# Designing a minibinder for a Bacillales transcriptional regulator

The target is a transcriptional regulator from Bacillales: MNNQYSIGIEWSAAYECIISLYAYIYEKERKHLQLGVSWKEETKQQLPTAFAQELEDERWEVLHRLVLLVAQAPEKKSVADFLGWLEKLPPGEIYELLAPWVETIPLNLGEIRDHSVSLLARWNEHYFSRISPAIVTSLERSAAEMTELAGKMTAIELIDHASNGIWIEPMPDLQEVVLIPQYHCAPTSVLDFYRGLATCLYPVRDAGQTEPQPLLELLPLAQCLADEKRLHILRCLAEKKSTLGELQEQVSLAKSTVHHHVTALRRAGLIRAHYNGSTTIAAYSLRESFVDRLPVLLRSFLHREGARRMTDE

The starting binder is: MKDVSELTYEEIRAAAEAWYERNGLSPEEVARERAWFDLFGEWLVADASRTVVVDDPNETASQRNFRRYLE

Predicted complex (target, then binder):
Amino acid sequence: MNNQYSIGIEWSAAYECIISLYAYIYEKERKHLQLGVSWKEETKQQLPTAFAQELEDERWEVLHRLVLLVAQAPEKKSVADFLGWLEKLPPGEIYELLAPWVETIPLNLGEIRDHSVSLLARWNEHYFSRISPAIVTSLERSAAEMTELAGKMTAIELIDHASNGIWIEPMPDLQEVVLIPQYHCAPTSVLDFYRGLATCLYPVRDAGQTEPQPLLELLPLAQCLADEKRLHILRCLAEKKSTLGELQEQVSLAKSTVHHHVTALRRAGLIRAHYNGSTTIAAYSLRESFVDRLPVLLRSFLHREGARRMTDE
Amino acid sequence: MKDVSELTYEEIRAAAEAWYERNGLSPEEVARERAWFDLFGEWLVADASRTVVVDDPNETASQRNFRRYLE
């Protein structure tokens, strides 16, 4: 009983506003993001020149940690509600909100808050307030779906489901994990570890779409299975949970080669990555659910119901 | 030698100061960098040590900046 963490599911547009800024700053050559390489440049053209130049400082990635304050905000129905609340919050109260969760609290919280609010308000004005409302609606729906699923599976299973294979080990000092849906970093998840709390920004790959998108999952899965070495790694993991070093020994391949294959298997959701409070992956395990998922995805792609109704008249 | 994700605030602050000197930053540039660190340096340390971008083989921006200071 006492070694298991609880699960929270949170949603507010303020989360995605922060996360979209993070995705913009994070780095344009991350070719694995669903938004693609052109999105950053297209977005930059929407920004005032001075602001776009200010955002060239990649150290502003740190602002994604403001999700911790969104989680504690009493008013967060909108981005404006969150920013309005934070703008007026006395620095001593900001300290009290952070102190349970953060080991080292920065000096000058009032000035930090003012700068953070200024950046996010300008980002909201010039970009986030203009994104498709369907994206925001999809994220809200995802949070509602995860809340329903929380009553039907364990916290650990729900994180695995939402993140396509992240496994956060129970730990004596971990009290809660909070799941937050996001689109702008899809298909990537972002984990942050605090004192007694972890946040998992899980991907909603099909946000804004009105139709099922089976290829988003099916194609990476099929590509991963079409490799003999990756199939051997899956077989090793069917026998036991293993570290990267243990896998290297079993398949007799160079470390960089095994790491490459394991990363591909992770991205496809065929294996789990186990985290135990460190930012380093402690071990991998087989995520055997793909065996049941594959025929469903394939049938969904081959037999798209809506397309036939349009053409048969 | 420590992994950049394990550096303390004091360690990275000292490394940054040495980097400013090696790269000949003007007094105005140094003042700007120090002011940024006074405000956000602890968040940068936390980002480098406590954030995971899952399935991304690249260092975070925080980790890249720390490595730059050490070079």

However believable they seem, all structures and binding effects here are computed, not measured.

## 1. E42H, A61G and R68Y

Binder E42 touches target T104, binder A61 rests against target E58 and E61, and binder R68 has no lasting partner. What do E42H, A61G and R68Y do together?

The mutant ranks higher than the start and becomes the incumbent, the design on which further changes are made. H42 still touches T104, G61 sheds alanine's packing but keeps its backbone hydrogen bond to E61, and Y68 stays unengaged. Binder T60 now meets target Y26. Glycine may let its helix settle differently, but no single change can take the credit.

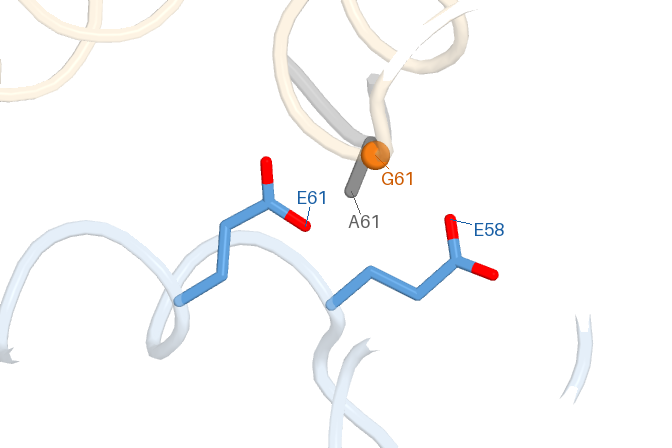
Binder A61G beside target E58 and E61, with the old side chain gray, the new residue orange and the target's residues blue. Dashes in these pictures mark polar contacts in a single prediction; some don't hold up in repeat predictions, and the text doesn't count them.

## 2. S49D

Binder S49, near the end of the second helix, only grazes target T279. How does S49D fare?

Predicted binding is much weaker. D49 gains a backbone hydrogen bond to T279, but binder T51 loses its hydrogen bond to target R65, and binder T60 leaves target Y26. The added charge may displace the strand that follows.

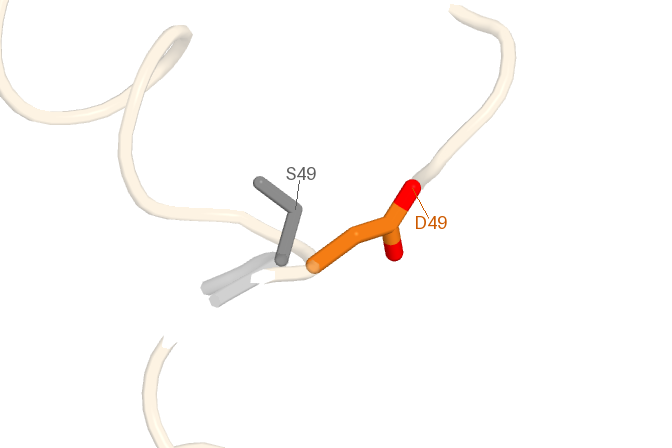
Binder S49D, with no target residue near enough to draw.

## 3. L39V

Binder L39, in the second helix, lies against target N108, E111 and I112. What happens with the shorter side chain of L39V?

This mutant scores far below the incumbent and cannot be placed reliably on the target. Valine has less reach and suits helices less well, and either could undermine this contact.

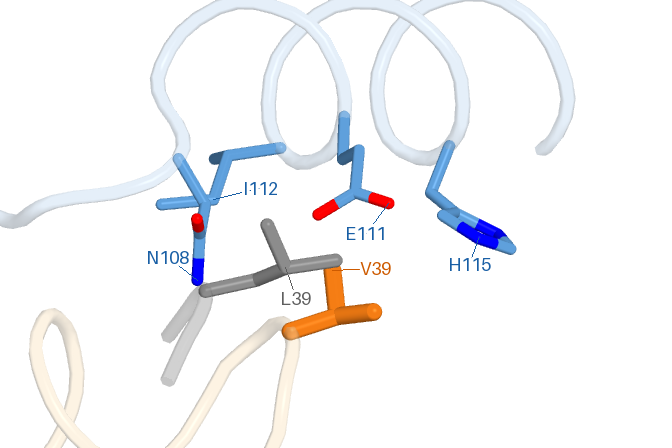
Binder L39V with target N108, E111, I112 and H115.

## 4. E28A, A48R and N65L

Binder E28 and A48 make no consistent contact, while N65, in the third helix, leans on target R59. Where do E28A, A48R and N65L leave the design?

It ranks far lower. A28 and R48 find no partners, and L65 touches target R59 and E61. Along the binder's second helix, L39 and A46 gain contacts, but H42 loses target T104 and D47 loses target V62. That suggests a shifted helix, though the responsible change is unclear.

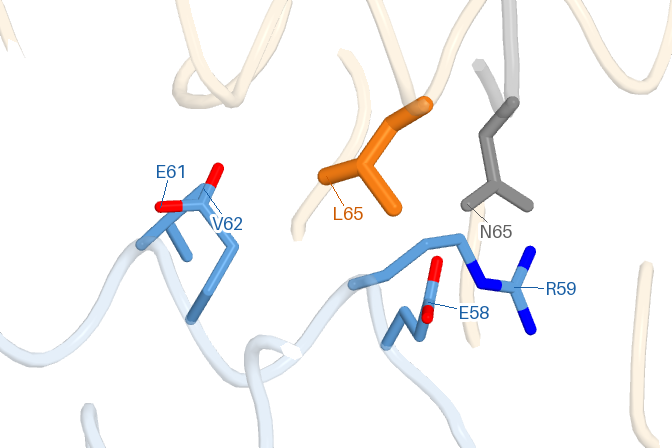
Binder N65L near target E58, R59, E61 and V62.

## 5. D55R

Binder loop residue D55 forms a salt bridge with target R266 and a backbone hydrogen bond with target R267. What does reversing its charge with D55R do?

The change is predicted to diminish binding sharply, and no dependable arrangement emerges. The two target arginines probably repel the new one.

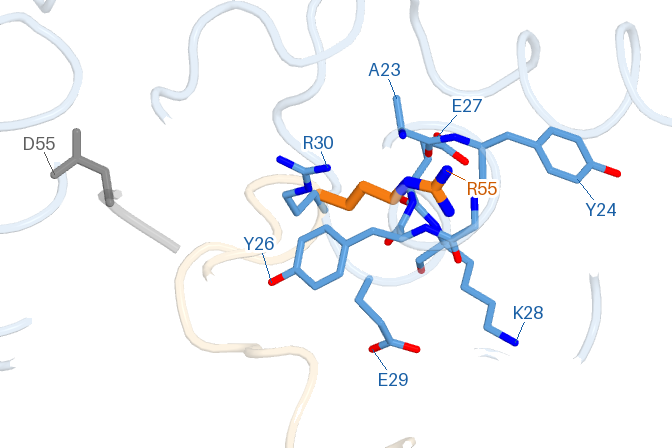
Binder D55R, overlaid on the incumbent's pose, with target residues A23 through R30.

## 6. W43Y, V54Y and R64D

Binder W43 nestles among target V62, L63, L66 and I112. Binder V54 contacts target I166, S189 and L191, and binder R64 pairs with target E58. How do W43Y, V54Y and R64D compare?

They make a far poorer predicted binder whose position is uncertain. Each is a plausible cause: Y43 offers less hydrophobic surface, Y54 may crowd its site, and D64 replaces a salt bridge with like charges.

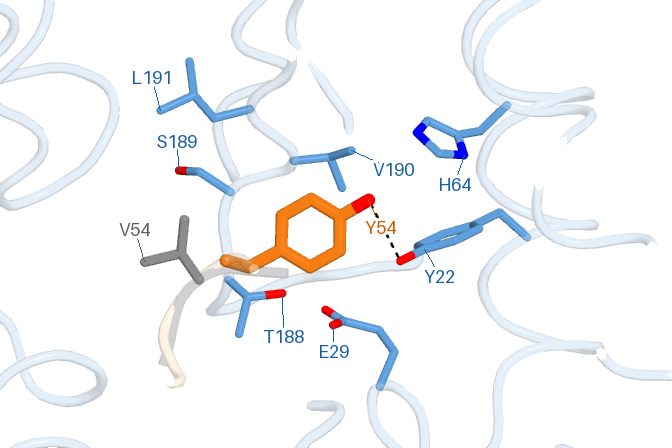
Binder V54Y with target residues including T188, S189, V190 and L191.

## 7. A35R, H42P and G61A

Binder A35 has no regular partner, binder H42 touches target T104, and binder G61 makes a backbone hydrogen bond to target E61. What follows from A35R, H42P and G61A?

The mutant ranks far below the incumbent, with no trustworthy bound structure. Proline is the natural suspect, since it would disrupt the helix carrying binder L39, F40 and W43, but its effect is not isolated.

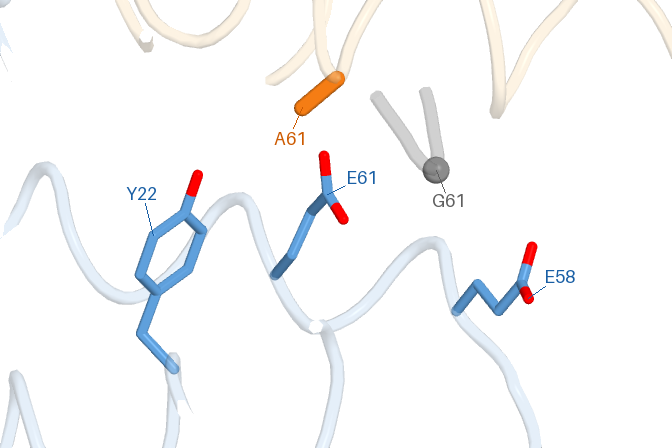
Binder G61A, superimposed on the incumbent's pose, with target Y22, E58 and E61.

## 8. V54L

Binder V54, just past the strand, fits against target I166 and L191 and pairs backbones with target S189. What is the effect of V54L alone?

Predicted binding is far weaker, and the binder's placement is unresolved. Leucine is also hydrophobic, so shape probably matters: compact, beta-branched valine favors an extended backbone. The earlier mutant carrying tyrosine here fits that reading.

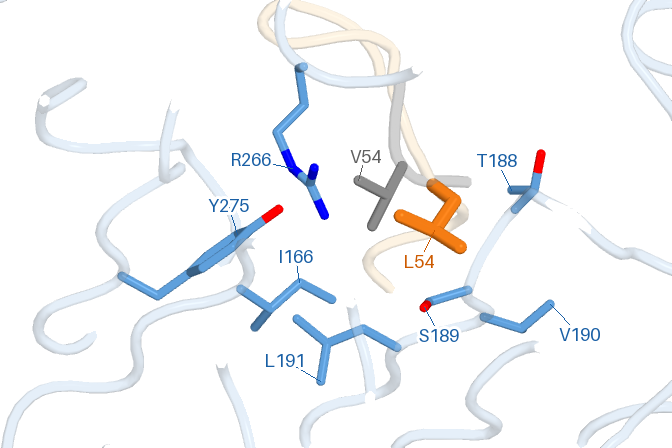
Binder V54L with target residues including I166, S189 and L191.

## 9. D47R, T51S and D56Q

Binder D47 touches target V62 near the like-charged E61. Binder T51 rests on target H64 and hydrogen-bonds to R65 and D192, while binder D56 hydrogen-bonds to target Y26. What comes of D47R, T51S and D56Q?

The mutant scores below the incumbent. R47 gains salt bridges to target E61 and D192, but S51 keeps only the D192 bond, and Q56 trades Y26 for target E29 and T188. Binder W43 also loses target L63 and L66, and binder V52 loses target L191. The new charge pairs apparently cannot repay the lost packing and hydrogen bonds.

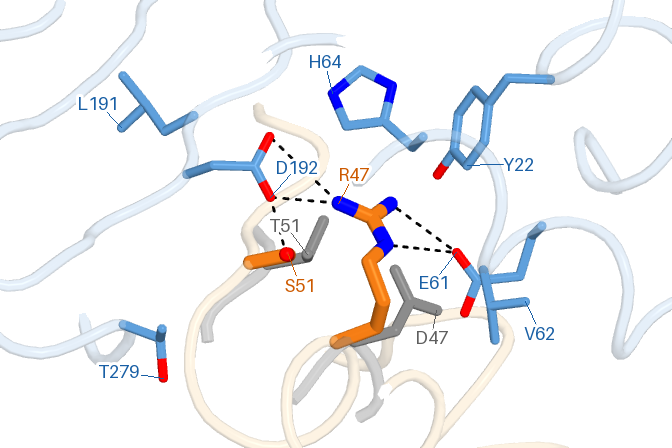
Binder D47R and T51S with target residues including E61, V62, H64 and D192.

## 10. F37H

Binder F37, in the second helix, just brushes target R59. Does F37H make a difference?

It is predicted to boost binding, and this mutant becomes the incumbent. H37 touches R59 just as lightly, so contacts do not explain the gain. A more polar ring may simply suit the rim of the interface.

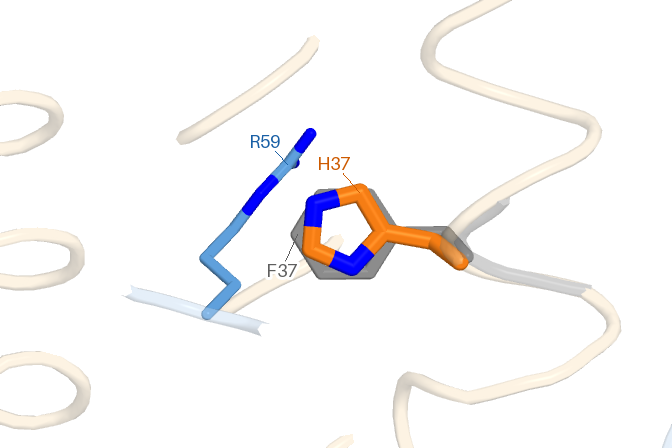
Binder F37H beside target R59.

## 11. R50Y, V53F and D55L

Binder R50 pairs backbones with target F193 and leans on it, binder V53 touches target Y26, and binder D55 engages target R266 and R267. How does the design respond to R50Y, V53F and D55L?

It is a much poorer predicted binder, without a well-defined bound position. As with D55R, losing the salt bridge may contribute, although the new aromatic rings could also disturb the strand.

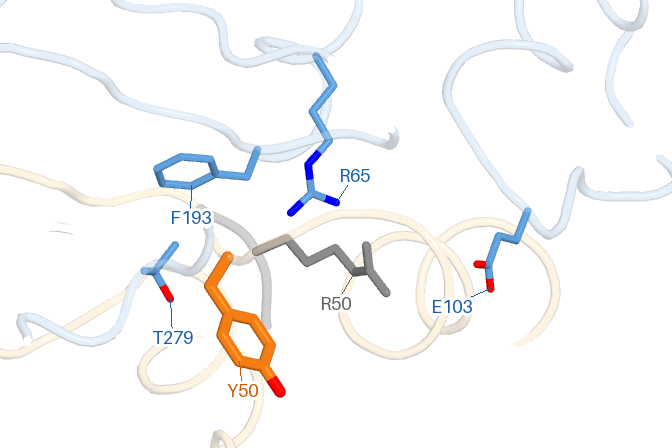
Binder R50Y with target R65, E103, F193 and T279.

## 12. V53F, G61A and N65L

Binder V53, G61 and N65 contact target Y26, E61 and R59, respectively. Where does a mutant with V53F, G61A and N65L rank?

It ranks far lower. F53 spreads across target Y22, Y26 and V190, and L65 keeps R59, but A61 hardly reaches E61. Binder V52 also loses target L191, and binder D47 loses target V62. The larger ring may pry the strand aside, though the other changes could share the blame.

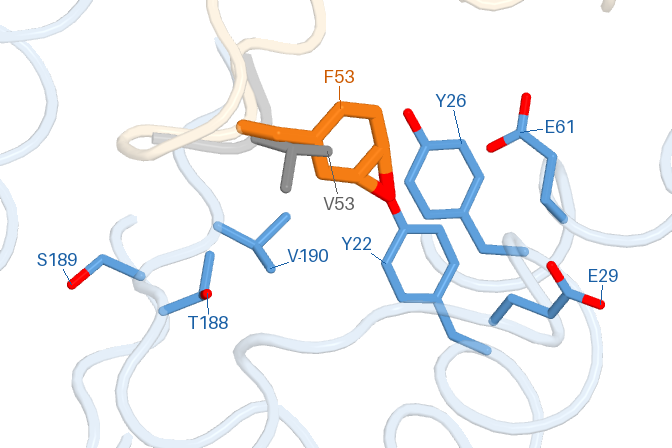
Binder V53F with target residues including Y22, Y26 and V190.

## 13. D56V

Binder loop residue D56 hydrogen-bonds to target Y26. What happens when D56V makes it nonpolar?

The mutant scores far below the incumbent, and its docking is uncertain. Valine's side chain cannot make that bond and may reshape the loop. The bond also disappears in the mutant carrying D56Q, which suggests a preference for aspartate.

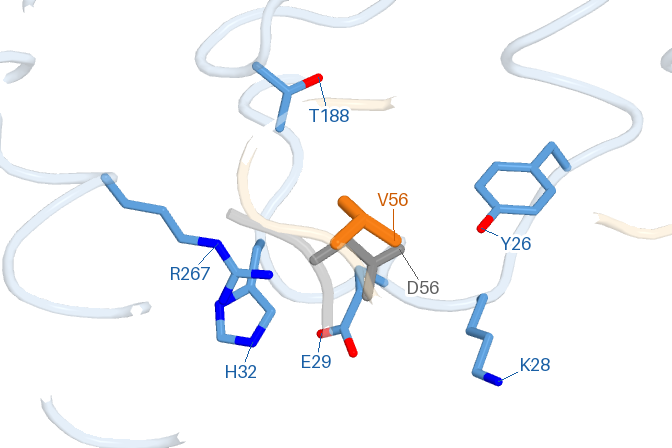
Binder D56V with target residues including Y26, K28 and E29.

## 14. F40I, S49N and R50K

Binder F40 sits against target W60, I112 and H115, binder S49 skims target T279, and binder R50 rests on target F193. What do F40I, S49N and R50K bring?

Together they are predicted to diminish binding greatly. I40 touches target R59 and W60 but loses I112 and H115. N49 remains marginal, and K50 keeps only the backbone bond to F193. The lost packing probably outweighs new contacts made by binder D38 and L39.

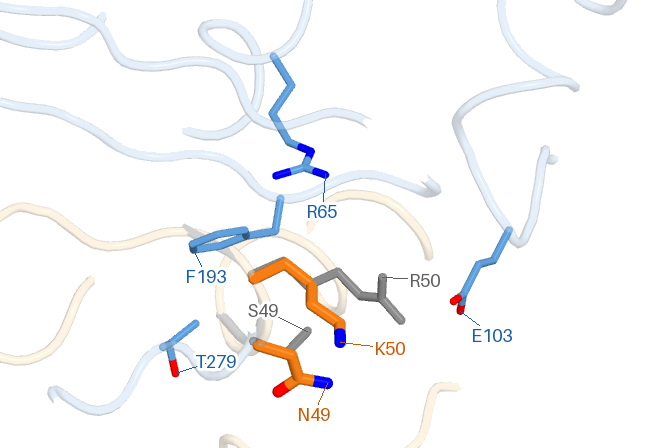
Binder R50K and S49N with target R65, E103, F193 and T279.

## 15. W36I

Binder W36, in the second helix, covers target R59 and W60. How does the smaller side chain of W36I perform?

Predicted binding is much weaker. I36 keeps R59 but loses W60. Despite some new contacts nearby, binder F40 loses target H115, binder W43 loses target I112, and binder S62 loses a hydrogen bond to target E61. The broad indole ring likely helps seat the whole helix.

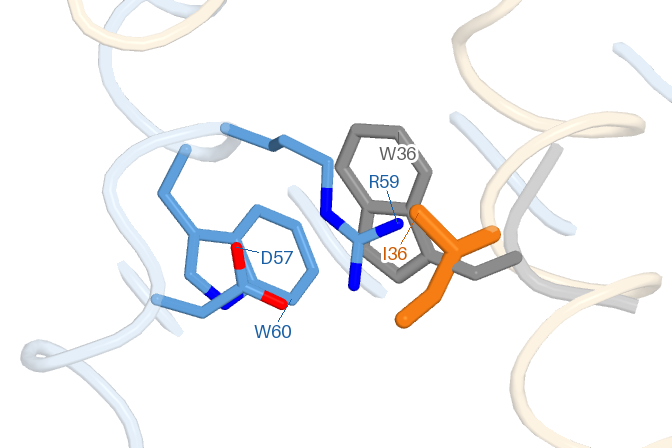
Binder W36I with target D57, R59 and W60.

## What the target wants

The best design overall is mutant 10, which carries F37H, E42H, A61G and R68Y. It ranks higher than the start, and its interface is predicted with confidence.

Its sequence is: MKDVSELTYEEIRAAAEAWYERNGLSPEEVARERAWHDLFGHWLVADASRTVVVDDPNETGSQRNFRYYLE

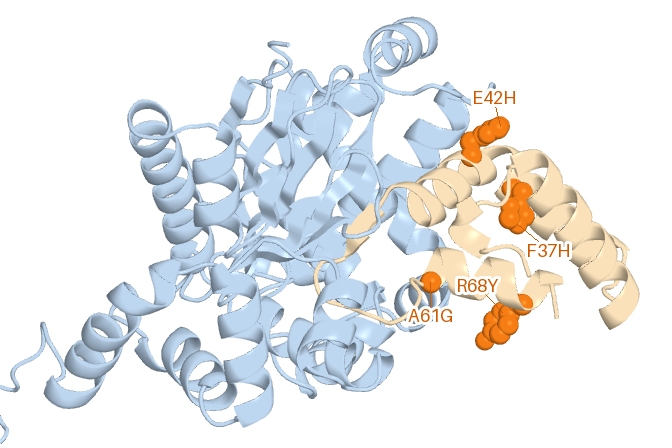
The final complex, with the target pale blue, the binder pale orange and side chains that differ from the start as orange spheres.

The predictions favor large hydrophobic side chains along the binder's second helix: aromatic W36, F40 and W43, together with L39, covering target W60, V62, L63, L66, I112 and H115. Histidine suits peripheral binder position 37, whereas histidine at 42, glycine at 61 and tyrosine at 68 are supported only as a group.

They also favor backbone pairing of binder R50, V52 and V54 with target F193, L191 and S189, with compact, beta-branched side chains at binder positions 51 to 54. The following loop does best with aspartates, D55 facing target R266 and R267, and D56 bonding to target Y26.

The predictions argue against shrinking the helix's hydrophobic residues, putting proline among them, enlarging the valines, replacing the loop aspartates or placing aspartate at binder position 49. Extra contacts appear to be a poor trade when they displace existing ones.